The target was a glutathione transferase from the NPAAA clade, possibly a single domain of it. Its site was a largely helical surface, where aromatic side chains lay beside a proline-rich loop.

Target sequence: MSLQLVLLIKNIVGVSWKSVFTVDEKEREKNVAETYEGLQFLENEIKEKKFFGGEELGLVDITAVYVAYWIPLVQEIAGLELLTTEKFPNLYRWTQEFVNHPIVKESLPPRDPVFAFFKGRYEGLLASK

Starting antibody Fv: VH: EVQLVESGGGLVQPGRSLRLSCTASGFTLSSYWMSWVRQAPGKGLEWVAEIYIKATDYHTEYAESVKGRFTISRDDSKSIVYLQMNSLRTEDTALYYCTRVEFYFDEETIEFSLSMDVWGKGTTVTVSS VL: DIQMTQSPSSVSASVGDRVTITCRASQSVSLGFNWYQQKPGKAPKLLIYAASRLQSGVPSRFSGSGSGTDFTLTISSLQPEDFASYFCQQTWRYPKTFGGGTKVEME

Modelled complex:
């Protein structure tokens, strides 16, 4: 569950970013579909566990920080529904447990400045089309 | 050439007001967050205020020492940033720099940094009886 | 607020010397950390951003290291134009805060 899952997680982040920062409708839809496929694998892997490492954070959880931090941010920027309780209930619960964990929270960047920067980039992209 | 030029400093009595201006040239002001930093005579640097871009409805942040008294604003069509300074105190005496804020973010490591990559020459504010 | 403790407050050095300046944050600032140079009568100039990344146009004799709470600026071989004051800054949390400065002066 190690290197292969790490590579899957990086791909999920990449295609989720392209789901937001791609203006071509067909390309955006393709990246959204790939995002759902990746999130479904993570939903199946987390099941009802608290963390991917079980009761405690494991290496997979640390690697998956990109999913827990990045996807909720970019989907809010573009008004997309990628990672939701309705579609991925266990993974969504996991994101809330993970980002609020004391050790993780301390090491994550402040959300508001990052959101503001990428919101500006997104609106600039739309205006230049 | 990228340039910031401050103006509007002067000698004022405590309790009075001043408005500083910062004229930007050589870059698109509306794409950048902007900040004010001050330096009291013979002292170090103190961050004063920061303003984001239109996408955030021009979100602002202030140092505690100036909250409620100072207001940062911008007019992107004129390429000018302002600092309205009300209820001035002797401890506000300083050289005031306008700065451009640059954003660094690594999507893979979720690493974040802001820096002040362009500075003006400063404008002097002296608050004295 | 995050306090930035910079040391030493001054250093006397000669051209060619290796100079090391340290800065400690009162809590973790990750890589939200910068170094600035300021010469007398001039505005500060960005040297290092994100703890270790060299700003465009800054000579390679300058280097930055550290993460979290402990940061170091190194000038590998001091040049005449490097006599100046140096300031660290954290930008990880508001309010942004600077260190007290280090004056590098000719011995």

The prefixes H: and L: mark the binder's heavy and light chains, and target residues have no prefix. Numbering is sequential along each chain. All structures and effects on binding were computed, not measured.

At the start, H:W33 covered P113, A116 and F117, while CDR-H2 met A116 and K119. CDR-H3 laid hydrophobic side chains over a region that included Y66, W70, P113 and F117, and CDR-L3 rested on the loop from L108 to P110.

## Design 1: H:F103 and H:I110

With H:F103->I and H:I110->M, predicted binding was stronger than for the starting Fv. H:I103 kept the contact with F117. H:I110 had touched V65 and Y66, whereas the longer methionine reached W17, Y66 and W70, an aromatic cluster suited to its flexible, polarizable side chain. That reach may explain the gain, although neither mutation was tested alone. Nearby, H:F112 traded P109 for F117, and L:Y94 met P113. This design became the baseline.

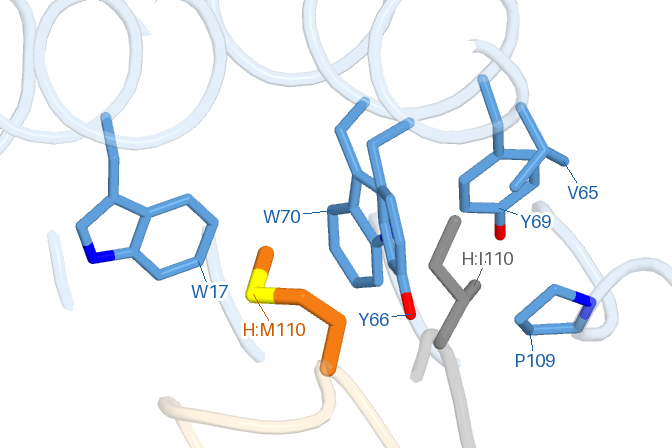
H:I110->M near W17, V65, Y66 and W70, with the old side chain in gray, the new one in orange and target residues in blue. The close-ups each come from a single predicted structure, whose polar contacts are dashed; the text counts only contacts that most of the models share.

## Design 2: H:I103 and L:R93

The pair H:I103->G and L:R93->K scored below the baseline and was dropped. H:I103 had rested against F117, and L:R93 had hydrogen-bonded to the backbone of K105 and L108. The variant could not be placed reliably on the target, so its contacts were unknown. Glycine has no side chain to offer F117, and lysine is less able than arginine to bridge several backbone carbonyls. Either could have contributed.

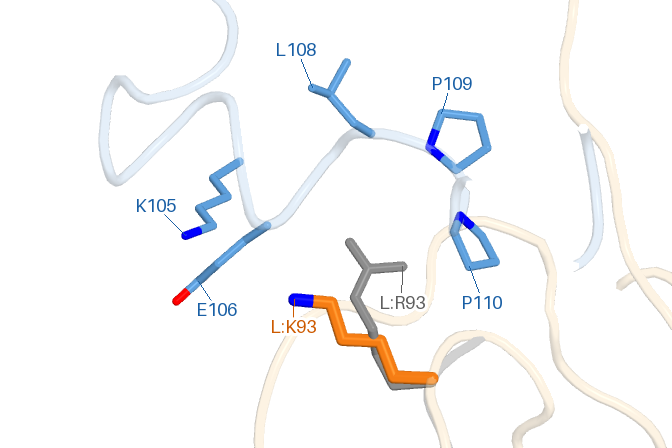
L:R93->K near K105, E106 and L108, with the variant laid onto the baseline's pose.

## Design 3: H:F112

The single mutation H:F112->Y sent computed binding sharply down. Phenylalanine had sat against P113, V114 and F117, and with tyrosine no dependable complex emerged. The two differ only by a hydroxyl, which probably found neither room nor a hydrogen-bond partner among these nonpolar residues. The baseline kept H:F112.

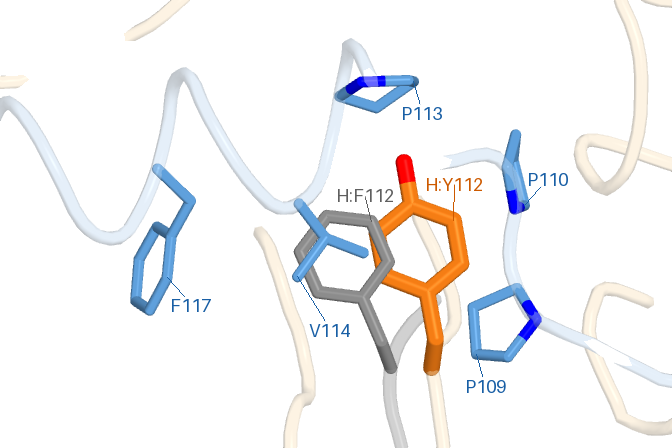
H:F112->Y beside P113, V114 and F117.

## Design 4: H:Y52 and H:T56

Combining H:Y52->R with H:T56->V made predicted binding much weaker, and neither was kept. H:Y52 had covered P113 and A116, with H:T56 also touching A116. The new binding geometry was uncertain. Arginine may have been a poor substitute for a flat ring on this nonpolar patch, but valine also removed a hydroxyl, and the two effects could not be separated.

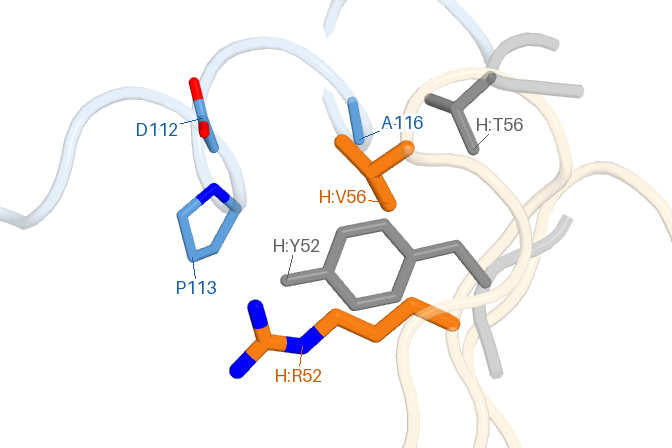
H:Y52->R and H:T56->V near D112, P113 and A116.

## Design 5: H:M110

On its own, H:M110->F came out far ahead in the prediction. Phenylalanine retained methionine's contacts with W17, Y66 and W70 and added V13. A broad, rigid ring probably filled this aromatic cluster more completely, with less flexibility to lose on binding. H:F110 was carried into the new baseline.

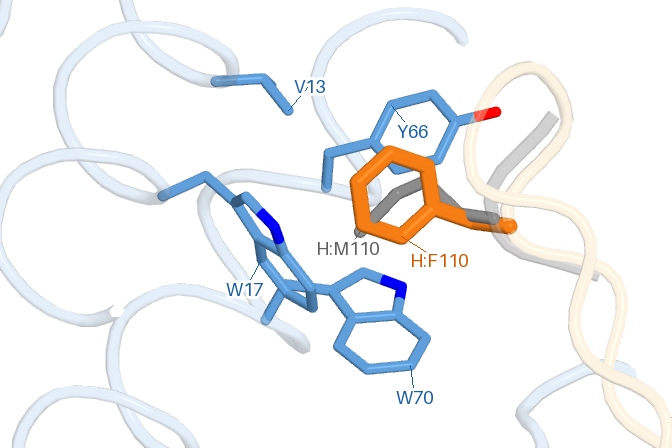
H:M110->F among V13, W17, Y66 and W70.

## Design 6: H:F105 and L:Y94

The modelled interface deteriorated greatly with H:F105->H and L:Y94->F, so the baseline stood. H:F105 had contacted W17, W70 and F118, whereas histidine touched F117 and F118 and lost both tryptophans. L:F94 met P113 as tyrosine had. The contacts pointed to the smaller, more polar histidine as the likelier cause, though a role for the missing tyrosine hydroxyl was not excluded.

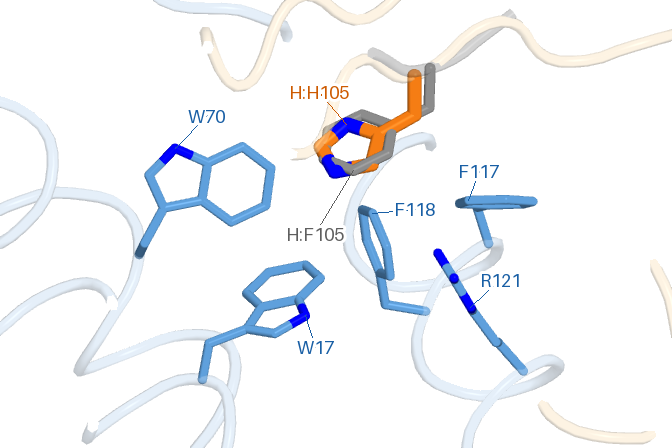
H:F105->H with W17, W70, F117 and F118.

## Design 7: H:W33 and H:T56

A design carrying H:W33->Y and H:T56->L scored far below the baseline and was set aside. Tryptophan had spanned P113, A116 and F117, and threonine had adjoined A116. No trustworthy placement was obtained for their replacements. Tyrosine may have brought a hydroxyl into a nonpolar area, or leucine may have crowded the helix at A116.

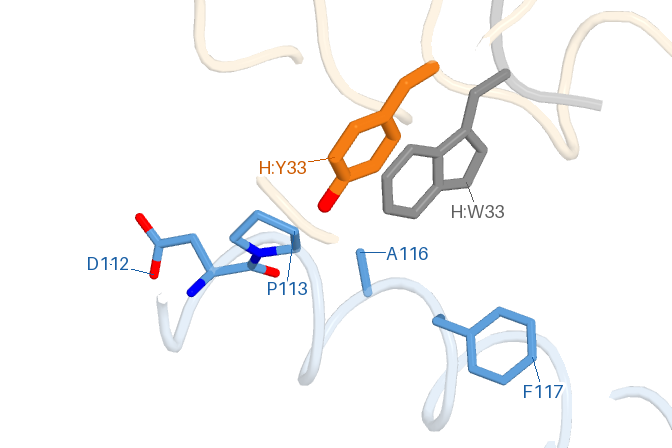
H:W33->Y near P113, A116 and F117.

## Design 8: H:W33 and H:A55

Computed binding went up with H:W33->F and H:A55->E, and both entered the baseline. Phenylalanine held P113 and A116 but gave up F117. Alanine had only grazed K119, G120 and E123, whereas glutamate lay against all three, without a salt bridge to K119. H:Y52 also gained a contact with D112, and H:L114 one with P113. The smaller ring may have let neighboring residues settle closer, although this pair alone could not assign the credit.

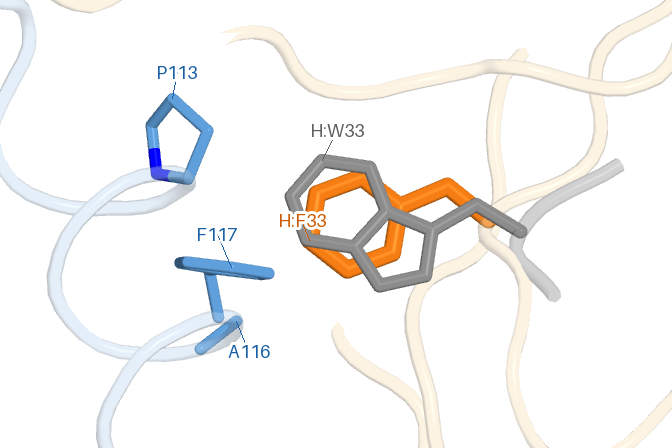
H:W33->F beside P113, A116 and F117.

## Design 9: H:Y52, H:F110 and L:R93

Together, H:Y52->R, H:F110->H and L:R93->K came out far behind in the prediction, and none was retained. They altered three anchors at once: the tyrosine on D112, P113 and A116, the phenylalanine in the aromatic cluster, and the arginine bonded to the loop backbone. The resulting complex was too uncertain to interpret. Greater polarity at the first two positions and poorer hydrogen bonding at the third were all plausible costs.

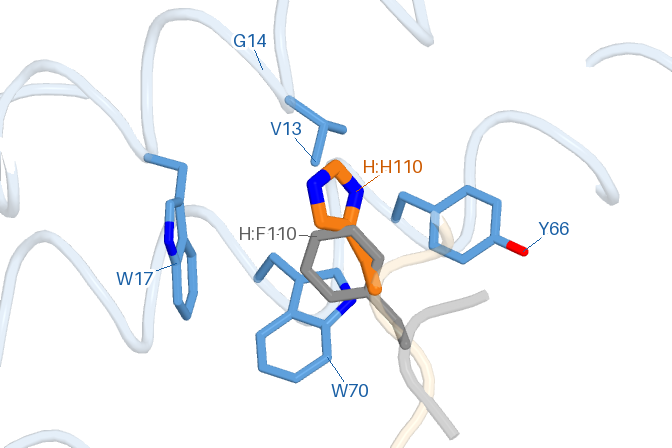
H:F110->H among V13, W17, Y66 and W70.

## Design 10: H:E55 and H:I103

Predicted binding was essentially unchanged by H:E55->A and H:I103->G, and the baseline was kept. Alanine retained only K119 of glutamate's three partners, and glycine scarcely reached F117. H:T56 gained F115, while H:L114 lost P113 and CDR-L3 lost two backbone hydrogen bonds. Unless opposing effects cancelled, neither replaced side chain mattered much. By inference, H:F33 was the likelier source of the gain in design 8, and L:K93 of the loss in design 2.

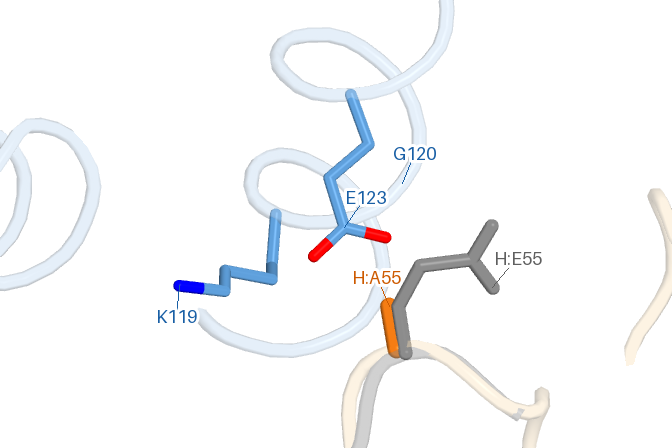
H:E55->A near K119, G120 and E123.

## Design 11: H:L114 and L:W92

After H:L114->W and L:W92->V, computed binding went down steeply, and both were discarded. H:L114 had touched P113. L:W92 had lain along L108, P109 and P110 and hydrogen-bonded to the backbone of E106. The variant had no well-defined position on the target. Valine was probably too small to cover the proline-rich loop, and the new heavy-chain tryptophan may have been too bulky beside P113.

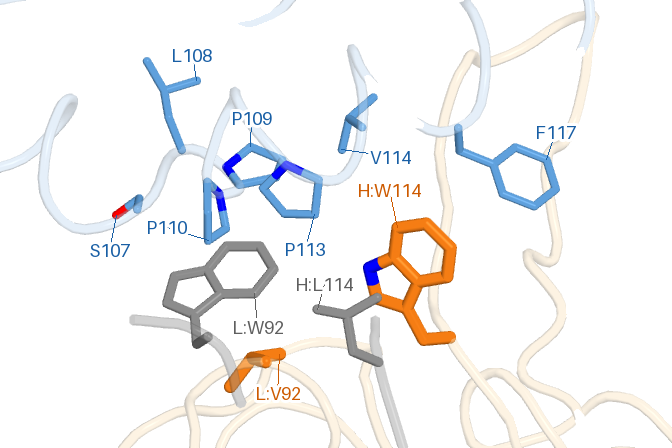
L:W92->V and H:L114->W with L108, P109, P110 and P113.

## Design 12: H:E55, H:L114 and L:S28

The modelled interface improved with H:E55->A, H:L114->P and L:S28->T, making this the new baseline. H:A55 lost G120 and E123 but still touched K119 and formed a backbone hydrogen bond to it. L:T28 made a fuller contact with E106, which serine had only brushed. Unlike leucine, H:P114 had no persistent target contact, so any benefit was probably indirect, perhaps through stiffening CDR-H3. H:T56 also gained F115, and L:W92 gained S107. No single mutation could be credited.

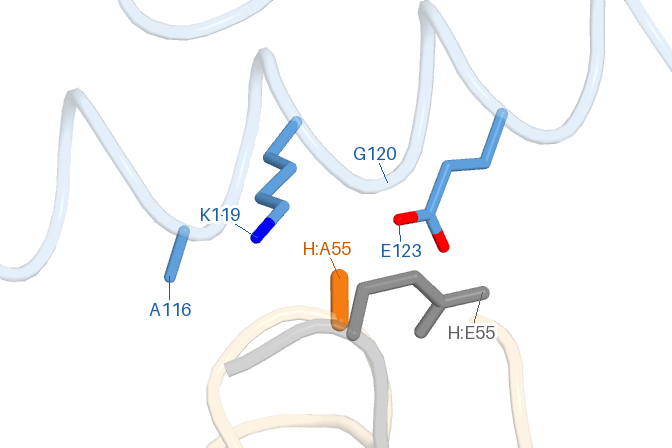
H:E55->A alongside A116, K119, G120 and E123.

## Design 13: H:F33, L:T28 and L:R93

Introducing H:F33->W, L:T28->S and L:R93->K left predicted binding much weaker, and the baseline remained. Tryptophan touched P113, A116 and F117, as phenylalanine by now did. The larger changes lay in the light chain. Serine lost E106, lysine kept none of arginine's hydrogen bonds to the backbone of K105, E106 and L108, and L:W92 lost its own bond to E106. Disruption of this network was a likely cause, consistent with the other designs containing L:K93, although that mutation was never isolated.

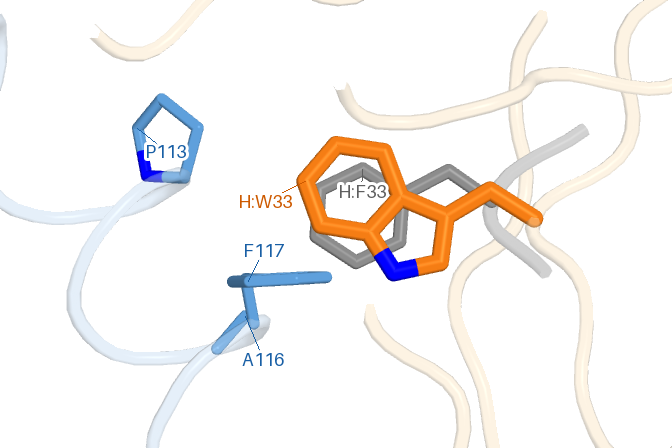
H:F33->W beside P113, A116 and F117.

## Design 14: H:I53 and L:W92

The combination of H:I53->F and L:W92->M scored far below the baseline and was not adopted. Isoleucine had only skimmed A116 and G120, while phenylalanine contacted F117 and G120. Methionine kept just P109, losing S107, L108 and the hydrogen bond to E106. Removal of the broad indole ring and its NH donor was the simplest explanation, in line with design 11, though strain from H:F53 remained possible.

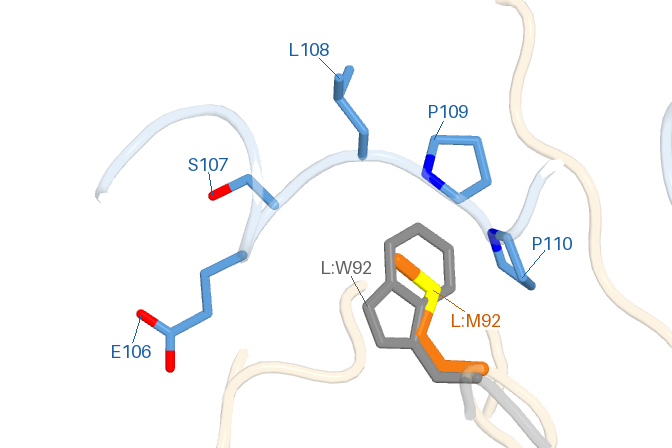
L:W92->M near E106, S107, L108 and P109.

## The final design and the target's preferences

Design 12 was the best overall, with much stronger predicted binding than the start. Its net mutations were H:W33->F, H:F103->I, H:I110->F, H:L114->P and L:S28->T.

Final sequence: VH: EVQLVESGGGLVQPGRSLRLSCTASGFTLSSYFMSWVRQAPGKGLEWVAEIYIKATDYHTEYAESVKGRFTISRDDSKSIVYLQMNSLRTEDTALYYCTRVEIYFDEETFEFSPSMDVWGKGTTVTVSS VL: DIQMTQSPSSVSASVGDRVTITCRASQTVSLGFNWYQQKPGKAPKLLIYAASRLQSGVPSRFSGSGSGTDFTLTISSLQPEDFASYFCQQTWRYPKTFGGGTKVEME

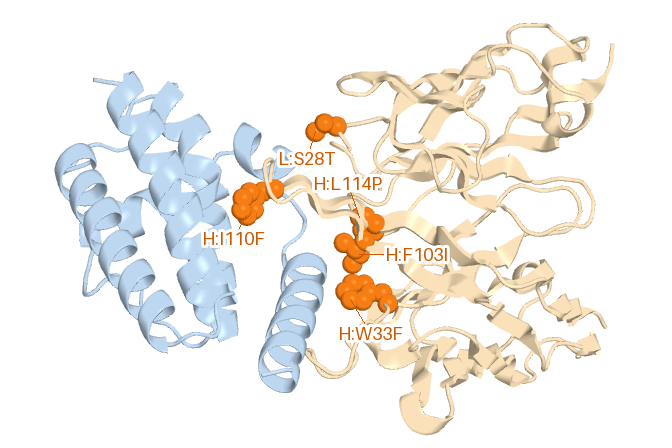
The final complex, with the target in pale blue, the binder in pale orange and side chains that differ from the start as orange spheres.

The predictions favored nonpolar aromatic rings in CDR-H3: H:F110 against V13, W17, Y66 and W70, H:F112 against P113, V114 and F117, and H:F105 against W17, W70 and F118. Single mutations supported the first two, while the other preferences were inferred from combinations. Around P113 and A116, the favored residues were H:F33, H:Y52 and the small H:T56. In the light chain, the predictions favored the indole of L:W92 and the guanidinium of L:R93, which supplied hydrogen bonds to the target backbone between K105 and L108. H:E107 formed a salt bridge with R121 but was never varied, and positions H:55 and H:103 appeared tolerant.

The clearest change to avoid was a hydroxyl on H:F112. Designs also fared poorly in the prediction when they placed histidine in the aromatic cluster, arginine at H:52, a smaller nonaromatic side chain at L:92 or lysine at L:93.